Mutations in an antibody Fv modelled against a bacterial HTH cro/C1-type domain-containing protein

Target sequence: MYLPRLRDLREDHDMTQAQIAAILGIDQRVYSIYETGKRDIPLPHLVTLADYYKVSTDYLLGREKS

Starting Fv: VH: QVQLVQSGAEVKKPGASVKVSCETSGYSSTDYHQSWVRQAPGHGLEWMGWILDFFNQPNYAQKLQGRVTMTTDTSTSTAYMELRSLRSDDTAVYYCARDGDNYTYSAYWGQGTLVTVSS VL: DIQMTQSPSSVSASVGDRVTITCRASQGEFQIIAWFQHKPGKAPKLLIYADEFASSGVPSRFSGSGSGTDFTLTISSLQPEDFATYYCQQYDISPTTFGQGTRLEIK

Predicted structure:
């Protein structure tokens, strides 16, 4: 599942995929697979990114407008 | 263009240290994990660790903890891997690598550096 | 740590053959696998990432598959330039680990 808000928020914070991967404690290649939608992001990482970006998980999933 | 160029081969005695350099271009060390991998003769590839020059927190393979230091120098676009207290079984070709592109999953590797540890 | 066991350790095959190399993780929920080709005197080359996706410029005869603990690399029609050692790598769980390698020899 492609979640365009993952990329949008990362770019809005002027961060690279490697920097987000470091926050999640994962390999950069793994984060890139999640952000491009080649594999679904695990819920624990989604929650961590929601907390980091200060948004809801529904926002990240595209179920909430803002 | 992404390019990684490593320092030349080295011969060391047991107990010495080696510091391999990896000059990078086409990307910043703050933007990509800089990985190191080695291969001993007759053996497979062994991951050594990675560093990201943003949080200053390298991630080392546990078997190398205490003997390895990975650093970057942004002013010279050069990554370094130092291995201390060398043993004969540290004889290997050492590679630096930039894992993964943000969008294409291209991997880029240096040409390798042979380190020979012999008495 | 996750141990990656490849089989066979070597294989001898003719040009045009289909070759399958397997890689098994020592434990597994959701391993993410890459496959590398390594020729003597050269840097390893990424073939397959995220279990099944070909890296840029990789010939279509290379494919990856698998899930759980069992993964395969398939070369559908072996070419002379495919003589190399092939490695799987899991990079889902730290530390990332390589299989021991499979040497492919051309008859």
């Amino acid at each position: 599942m492609y979640l365009p808000r993952l990329r949008d928020l990362r770019e809005d914070h002027d961060m690279t995929q490697a920097q987000i991967a470091a926050i999640l404690g994962i390999d950069q290649r793994v984060y890139s697979i999640y952000e491009t939608g080649k594999r679904d992001i695990p819920l624990p990482h989604l929650v961590t990114l929601a907390d980091y970006y200060k948004v809801s998980t529904d926002y990240l999933l595209g179920r909430e407008k803002s | 263009q992404v390019q990684l160029v490593q320092s030349g081969a080295e011969v060391k005695k047991p107990g010495a240290s080696v510091k391999v350099s990896c000059e990078t271009s086409g990307y910043s060390s703050t933007d990509y994990h800089q990985s190191w991998v080695r291969q001993a003769p007759g053996h497979g590839l062994e991951w050594m660790g990675w560093i990201l020059d943003f949080f200053n927190q390298p991630n080392y393979a546990q078997k190398l903890q205490g003997r390895v230091t990975m650093t970057t120098d942004t002013s010279t676009s050069t990554a370094y891997m130092e291995l201390r207290s060398l043993r004969s079984d540290d004889t290997a070709v050492y590679y630096c690598a930039r894992d993964g592109d943000n969008y294409t999953y291209s991997a880029y590797w240096g040409q390798g550096t042979l380190v020979t540890v012999s008495s | 740590d996750i141990q990656m066991t490849q089989s066979p350790s070597s294989v001898s095959a003719s040009v045009g053959d289909r070759v399958t190399i397997t890689c098994r993780a020592s434990q597994g929920e959701f391993q993410i696998i890459a496959w590398f080709q390594h020729k003597p005197g050269k840097a390893p080359k990424l073939l397959i990432y995220a279990d099944e996706f070909a890296s840029s410029g990789v010939p279509s005869r290379f494919s990856g598959s698998g899930s759980g603990t069992d993964f395969t690399l398939t070369i559908s029609s072996l070419q002379p330039e495919d003589f190399a050692t092939y490695y799987c790598q899991q990079y889902d769980i730290s530390p990332t680990t390589f299989g021991q390698g499979t040497r492919l020899e051309i008859k």

The site on this helix-turn-helix protein comprised short helices and adjoining loops. Initially, heavy CDR-H1 and CDR-H2 lay around target T16, A18 and Q19, CDR-H3 reached Q28, R29 and S32, and the light chain covered V30, I33 and K38. Binder residues are always marked heavy or light, and unmarked residues belong to the target. Numbering is sequential along each chain and follows no antibody scheme.

All structures and outcomes described here were computed, and none was measured. Each candidate was made from, and compared with, the best design so far, called the reference.

1. Heavy D31A and heavy L52V shortened an aspartate that packed against T16, with a backbone hydrogen bond, and a leucine that touched A18 and Q19. Predicted affinity fell, and the starting design remained the reference. The complex could not be modelled reliably, so contacts offered no explanation.

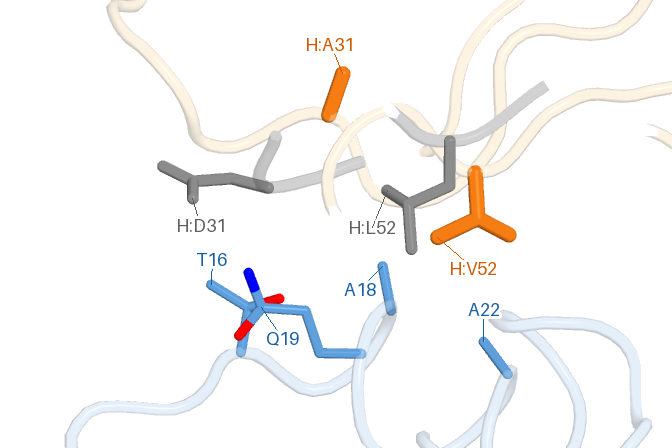
Heavy D31A and L52V are laid onto the reference pose, with old side chains gray, new ones orange, and target T16, A18, Q19 and A22 blue. Only one of the repeated predictions is pictured each time, with dashes for its possible hydrogen bonds; a bond that most other predictions lack is treated as absent in the text.

2. Heavy H33Y replaced a CDR-H1 histidine that lay against A18, D27 and Q28 and hydrogen-bonded to the A18 backbone. The mutation was predicted to improve binding and was kept. Tyrosine also packed against A22 and bonded to the backbones of A22 and I26. Its hydroxyl probably reached main-chain groups too distant for histidine.

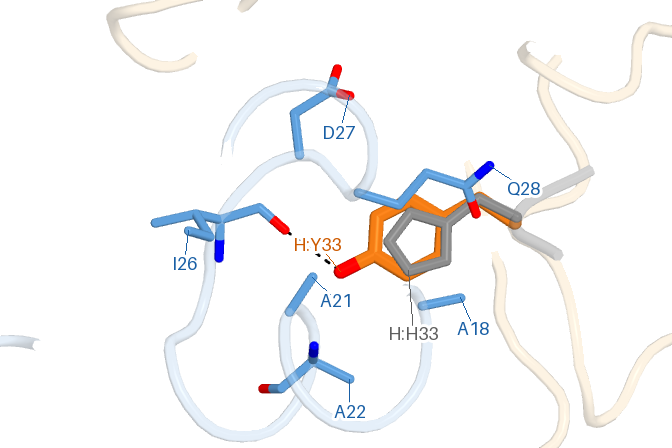
Heavy H33Y is shown with A18, A21, A22, I26, D27 and Q28.

3. Heavy F55L changed a CDR-H2 residue now lacking steady contact, and heavy Y103D replaced a CDR-H3 tyrosine touching R7, Q17, E35 and T36. Predicted affinity rose, making this the reference. Leucine packed against A22 and I23, while aspartate formed a salt bridge with R7, although it sat near the like-charged E35. Either gain could have contributed.

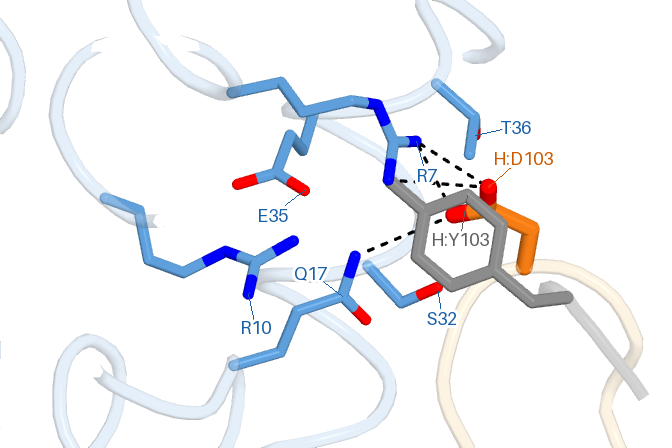
Heavy Y103D is shown among R7, R10, Q17, S32, E35 and T36.

4. Heavy D103E lengthened the acid that paired with R7 and contacted Q17 and T36. Predicted affinity was essentially unchanged, and the reference stood. Glutamate made no consistent contact, suggesting that the lost interactions were modest or were offset by less repulsion from E35.

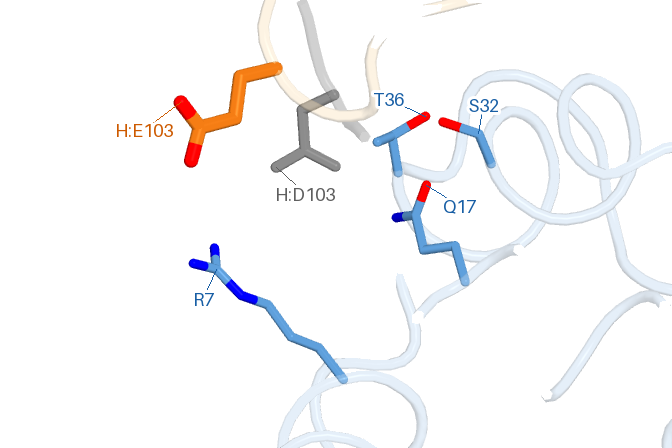
Heavy D103E is shown with R7, Q17, S32 and T36.

5. Heavy Y33W and heavy F54W enlarged the tyrosine bonded to the A22 and I26 backbones and a phenylalanine resting on M15, Q19 and I23. This candidate was expected to be a weaker binder and was dropped. Heavy W54 kept the same partners, whereas heavy W33 traded those two bonds for one to A18. Heavy T30 and L52 lost contact with Q19, so the larger rings may have disturbed their neighbours.

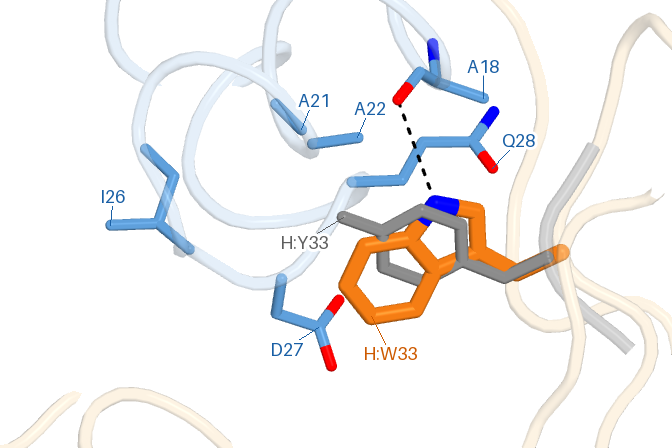
Heavy Y33W is shown beside A18, A21, A22, I26, D27 and Q28.

6. Heavy G100Y and heavy N102D altered a CDR-H3 glycine that grazed Q28 and R29 and an asparagine lying against Q17. Together they were predicted to stabilize the complex, and both were retained. Tyrosine packed against R29 and S32 and hydrogen-bonded to S32, while aspartate made little contact. Filling the space beside glycine plausibly helped, although neither mutation was tested alone.

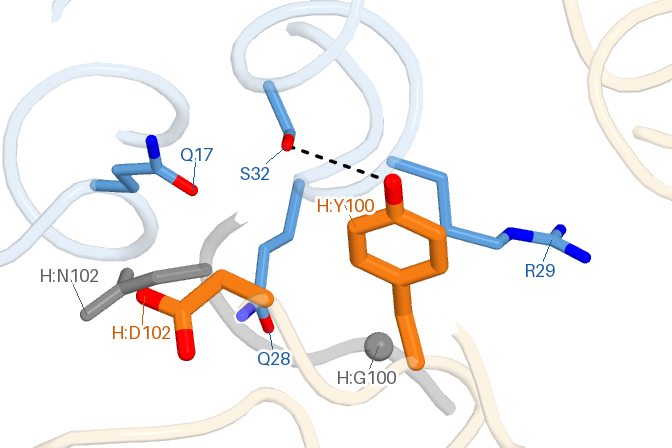
Heavy G100Y and N102D are shown with Q17, Q28, R29 and S32.

7. Heavy F54M and Y105F were combined with light D51E and F53W. Heavy F54 had covered M15, Q19 and I23, and heavy Y105 had skimmed S32, T36 and K38. Light D51 had paired with R39, and light F53 had touched K38. Predicted affinity fell sharply, and the set was discarded. Both light positions kept their partners, but methionine found no stable contact, making lost aromatic packing one possible cause.

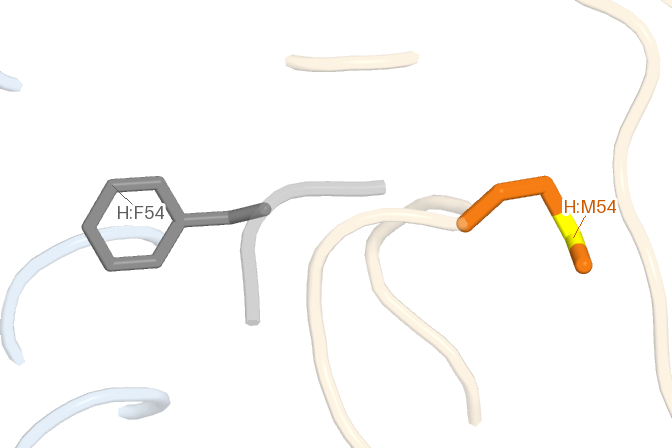
Heavy F54M is shown with the earlier binder laid onto the new pose and no target residues drawn.

8. Light Y91V and light T96V changed a CDR-L3 tyrosine spanning D27, R29, V30 and I33 and a threonine that brushed R29. The pair was predicted to impair binding severely and was not kept. Light V91 reached only R29, and light V96 remained peripheral. Losing the ring's broad coverage seemed the likelier cause.

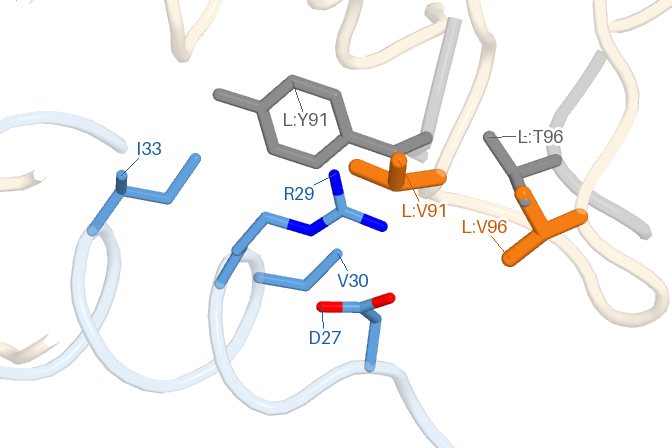
Light Y91V and T96V are shown with D27, R29, V30 and I33.

9. Heavy D31A and heavy Y32N replaced CDR-H1 neighbours, the first packed against T16 and the second scarcely touching A18 and Q28. A much weaker binder was expected, so the reference stayed. Heavy A31 contacted T16 and Q19, and heavy N32 remained marginal, but heavy Y33 lost its hydrogen bonds to A22 and Q28. The loop may have become less well seated.

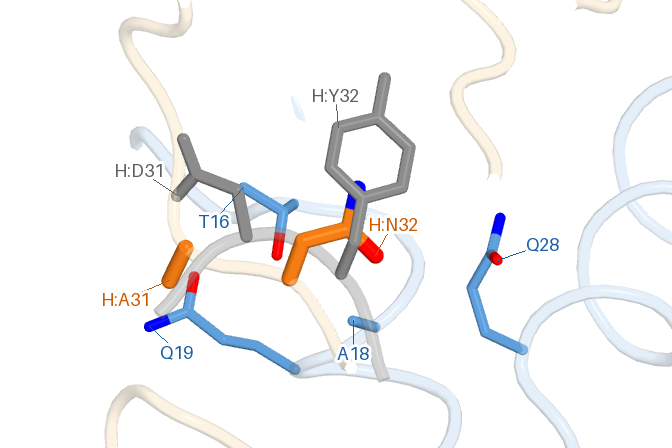
Heavy D31A and Y32N are shown near T16, A18, Q19 and Q28.

10. Light I32P, D51Y, F53L and Y91M spanned all three light CDRs. Light I32 had touched V30 and I33, light D51 had paired with R39, light F53 had met K38, and light Y91 had covered D27, R29, V30 and I33. The set was predicted to destabilize the complex greatly and was rejected. No dependable binding arrangement emerged, leaving the cause unresolved.

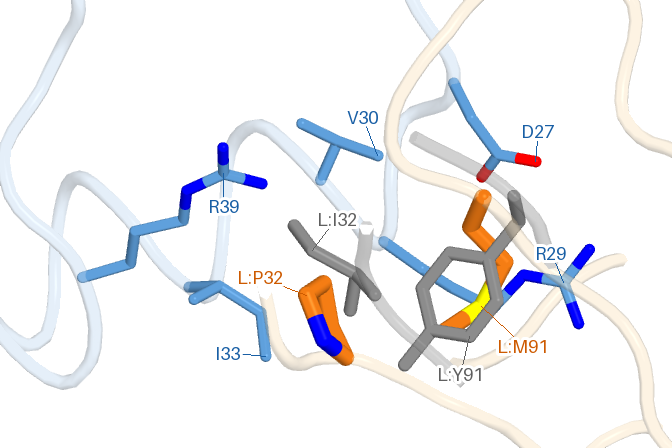
Light Y91M and I32P are shown with D27, R29, V30, I33 and R39.

11. Light Y91S alone removed the ring over D27, R29, V30 and I33. It was predicted to weaken binding, and tyrosine was retained. Serine touched and hydrogen-bonded to R29 only, while the R39 salt bridge moved from light D51 to light D92. The new hydrogen bond apparently could not replace the wider packing.

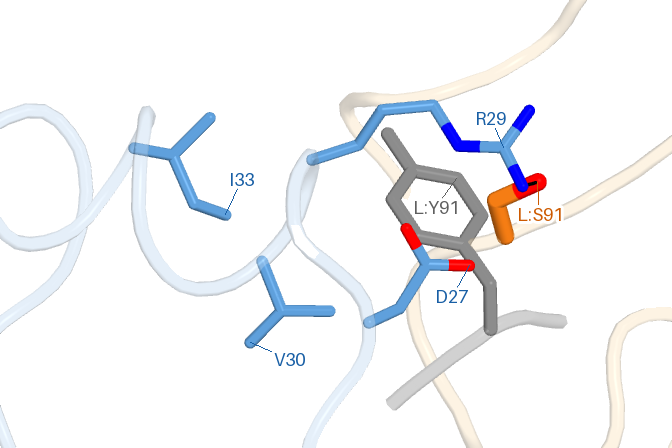
Light Y91S is shown beside D27, R29, V30 and I33.

12. Heavy D31A and light I32V trimmed the aspartate against T16 and the isoleucine against V30 and I33. Predicted affinity fell steeply, and neither mutation was adopted. The modelled complex was too uncertain to show why.

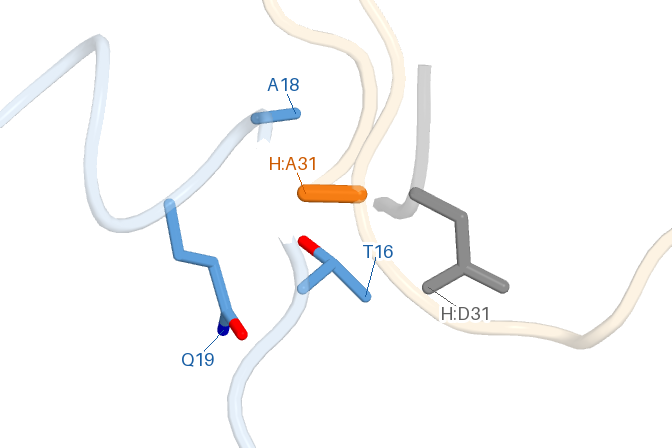
Heavy D31A is shown with T16, A18 and Q19.

13. Heavy Y105D accompanied light I32V, F53T and D92I. Heavy Y105 had only grazed S32, T36 and K38, as light D92 had V30 and Y34. Light I32 had packed against V30 and I33, and light F53 against K38. The combination was predicted to strengthen binding and became the reference. Light I92 now covered V30 and I33, light V32 met I33 and R39, and the other two new residues made no lasting contact. Heavy D101 and D102 gained hydrogen bonds to Q28 and Q17, respectively. Isoleucine plausibly suited the nonpolar patch better than aspartate, but its contribution was not isolated.

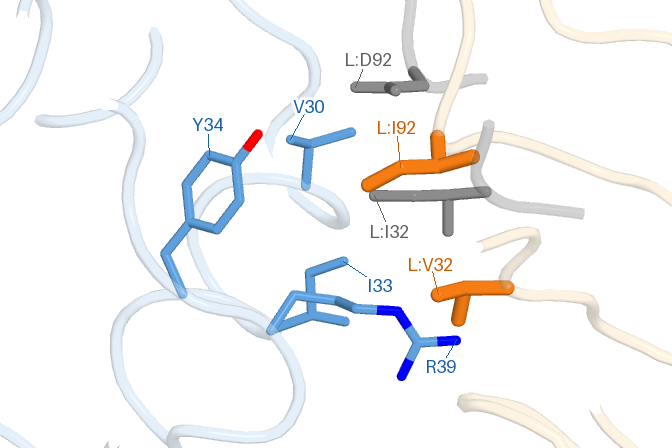
Light I32V and D92I are shown with V30, I33, Y34 and R39.

14. Light Y91S was repeated in the new reference, where the tyrosine packed only against R29. Predicted affinity fell, and the mutation was set aside. Serine hydrogen-bonded to R29, which gained a salt bridge with heavy D99 but lost its bond to light Q89. The ring therefore appeared useful even with narrower contacts, perhaps by positioning the arginine.

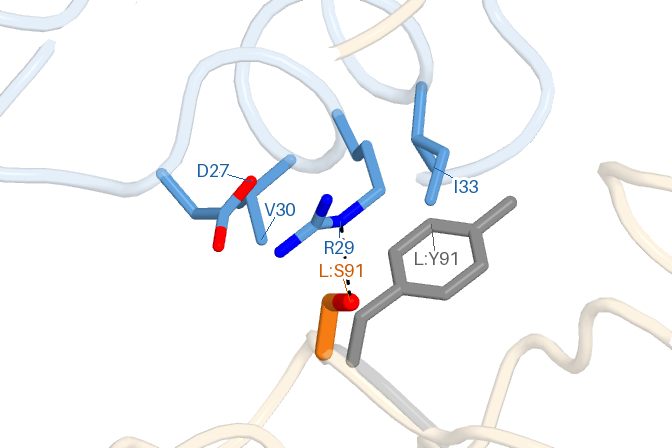
Light Y91S is shown with D27, R29, V30 and I33.

15. Heavy D31A and light Y91S together replaced side chains resting on T16 and R29, respectively. This candidate was expected to be a far weaker binder and was discarded. Serine still touched R29, and alanine kept the backbone bond to T16 but lost the packing. Heavy Y33 also lost packing against I26, and light I92 against V30. The decline exceeded that for light Y91S alone, suggesting an added cost from heavy D31A.

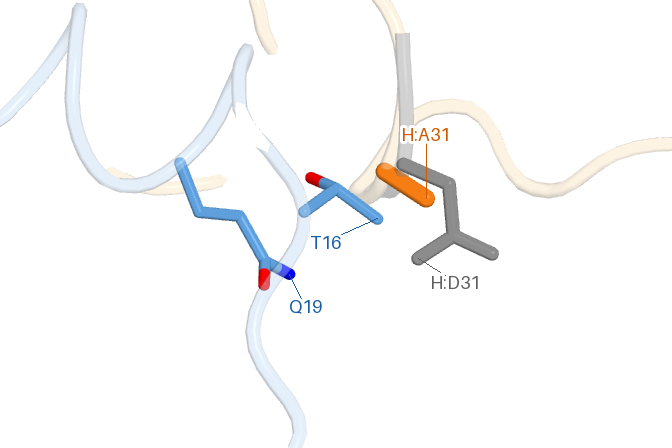
Heavy D31A is shown next to T16 and Q19.

16. Heavy L55W, D99W, Y100H and D103Q changed residues that, in order, touched I23, lay near the like-charged D27, packed against R29, and paired with R7 and R10. They were predicted to impair binding greatly, leaving the reference unchanged. Heavy W55 still met I23, and heavy W99 and H100 both contacted Q28 and R29. Heavy Q103 had no steady partner, and heavy D101 and D102 lost hydrogen bonds. Lost charge pairing alone seemed insufficient, given candidate 4, so added bulk may have distorted CDR-H3.

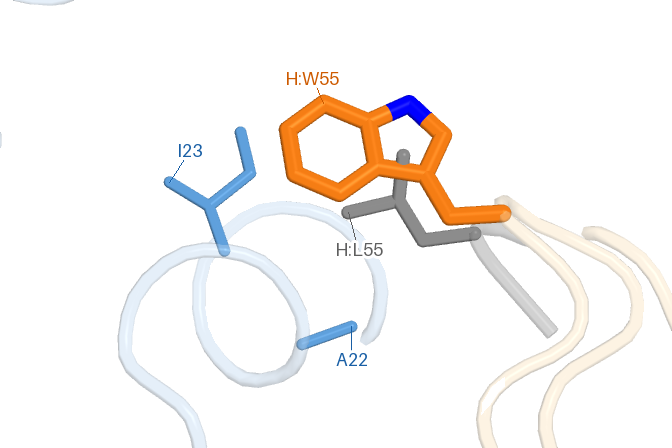
Heavy L55W is shown with A22 and I23.

17. Heavy Y33V and light I92L replaced the tyrosine nestled among A18, A21, A22, I26, D27 and Q28 and the isoleucine on V30 and I33. Predicted affinity fell substantially, and both were rejected. Valine contacted only Q28, and leucine merely brushed V30 and I33. Either loss of packing could have mattered, as could the missing tyrosine hydroxyl.

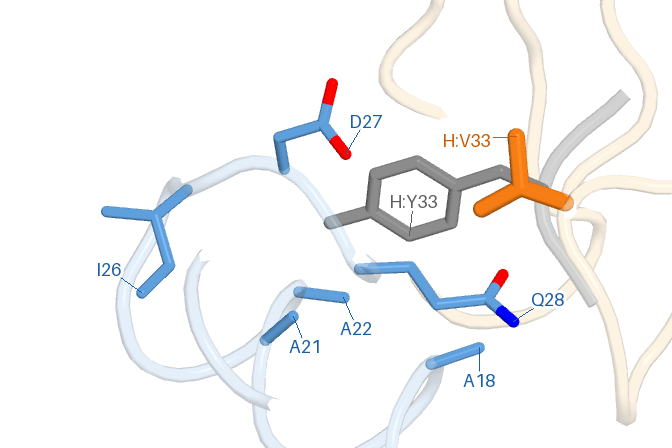
Heavy Y33V is shown with A18, A21, A22, I26, D27 and Q28.

Candidate 13 was the best design overall, with a confidently modelled interface and much stronger predicted binding than the start. It carried heavy H33Y, F55L, G100Y, N102D, Y103D and Y105D, together with light I32V, F53T and D92I.

Final Fv: VH: QVQLVQSGAEVKKPGASVKVSCETSGYSSTDYYQSWVRQAPGHGLEWMGWILDFLNQPNYAQKLQGRVTMTTDTSTSTAYMELRSLRSDDTAVYYCARDYDDDTDSAYWGQGTLVTVSS VL: DIQMTQSPSSVSASVGDRVTITCRASQGEFQVIAWFQHKPGKAPKLLIYADETASSGVPSRFSGSGSGTDFTLTISSLQPEDFATYYCQQYIISPTTFGQGTRLEIK

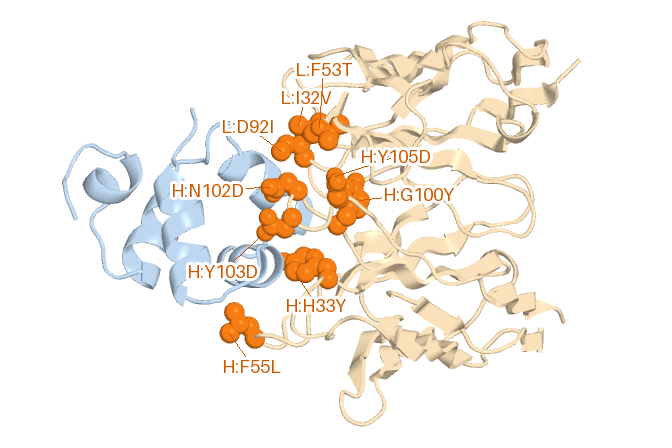
The final complex is shown with the target pale blue, the binder pale orange, and side chains differing from the start as orange spheres.

The predictions most clearly favored two tyrosines, each supported by single mutations: heavy Y33, reaching the A22 and I26 backbones, and light Y91, lying against R29. With less certainty, since the evidence came from combined mutations, they favored aspartate at heavy 31 beside T16, phenylalanine at heavy 54 over M15, Q19 and I23, and tyrosine at heavy 100 against R29. The preferred design also placed aliphatic side chains on nonpolar patches, with heavy L55 on I23 and light V32 and I92 around I33. Its acids faced basic residues, with heavy D102 and D103 at R7 and light D51 at K38, although the salt bridge from heavy 103 appeared dispensable when tested.

The predictions disfavored small side chains at light 91, and every combination that removed heavy D31, replaced heavy Y33 or F54, or introduced tryptophan. Overall, they favored closely fitting aromatic rings, supported by medium-sized nonpolar residues and complementary charges.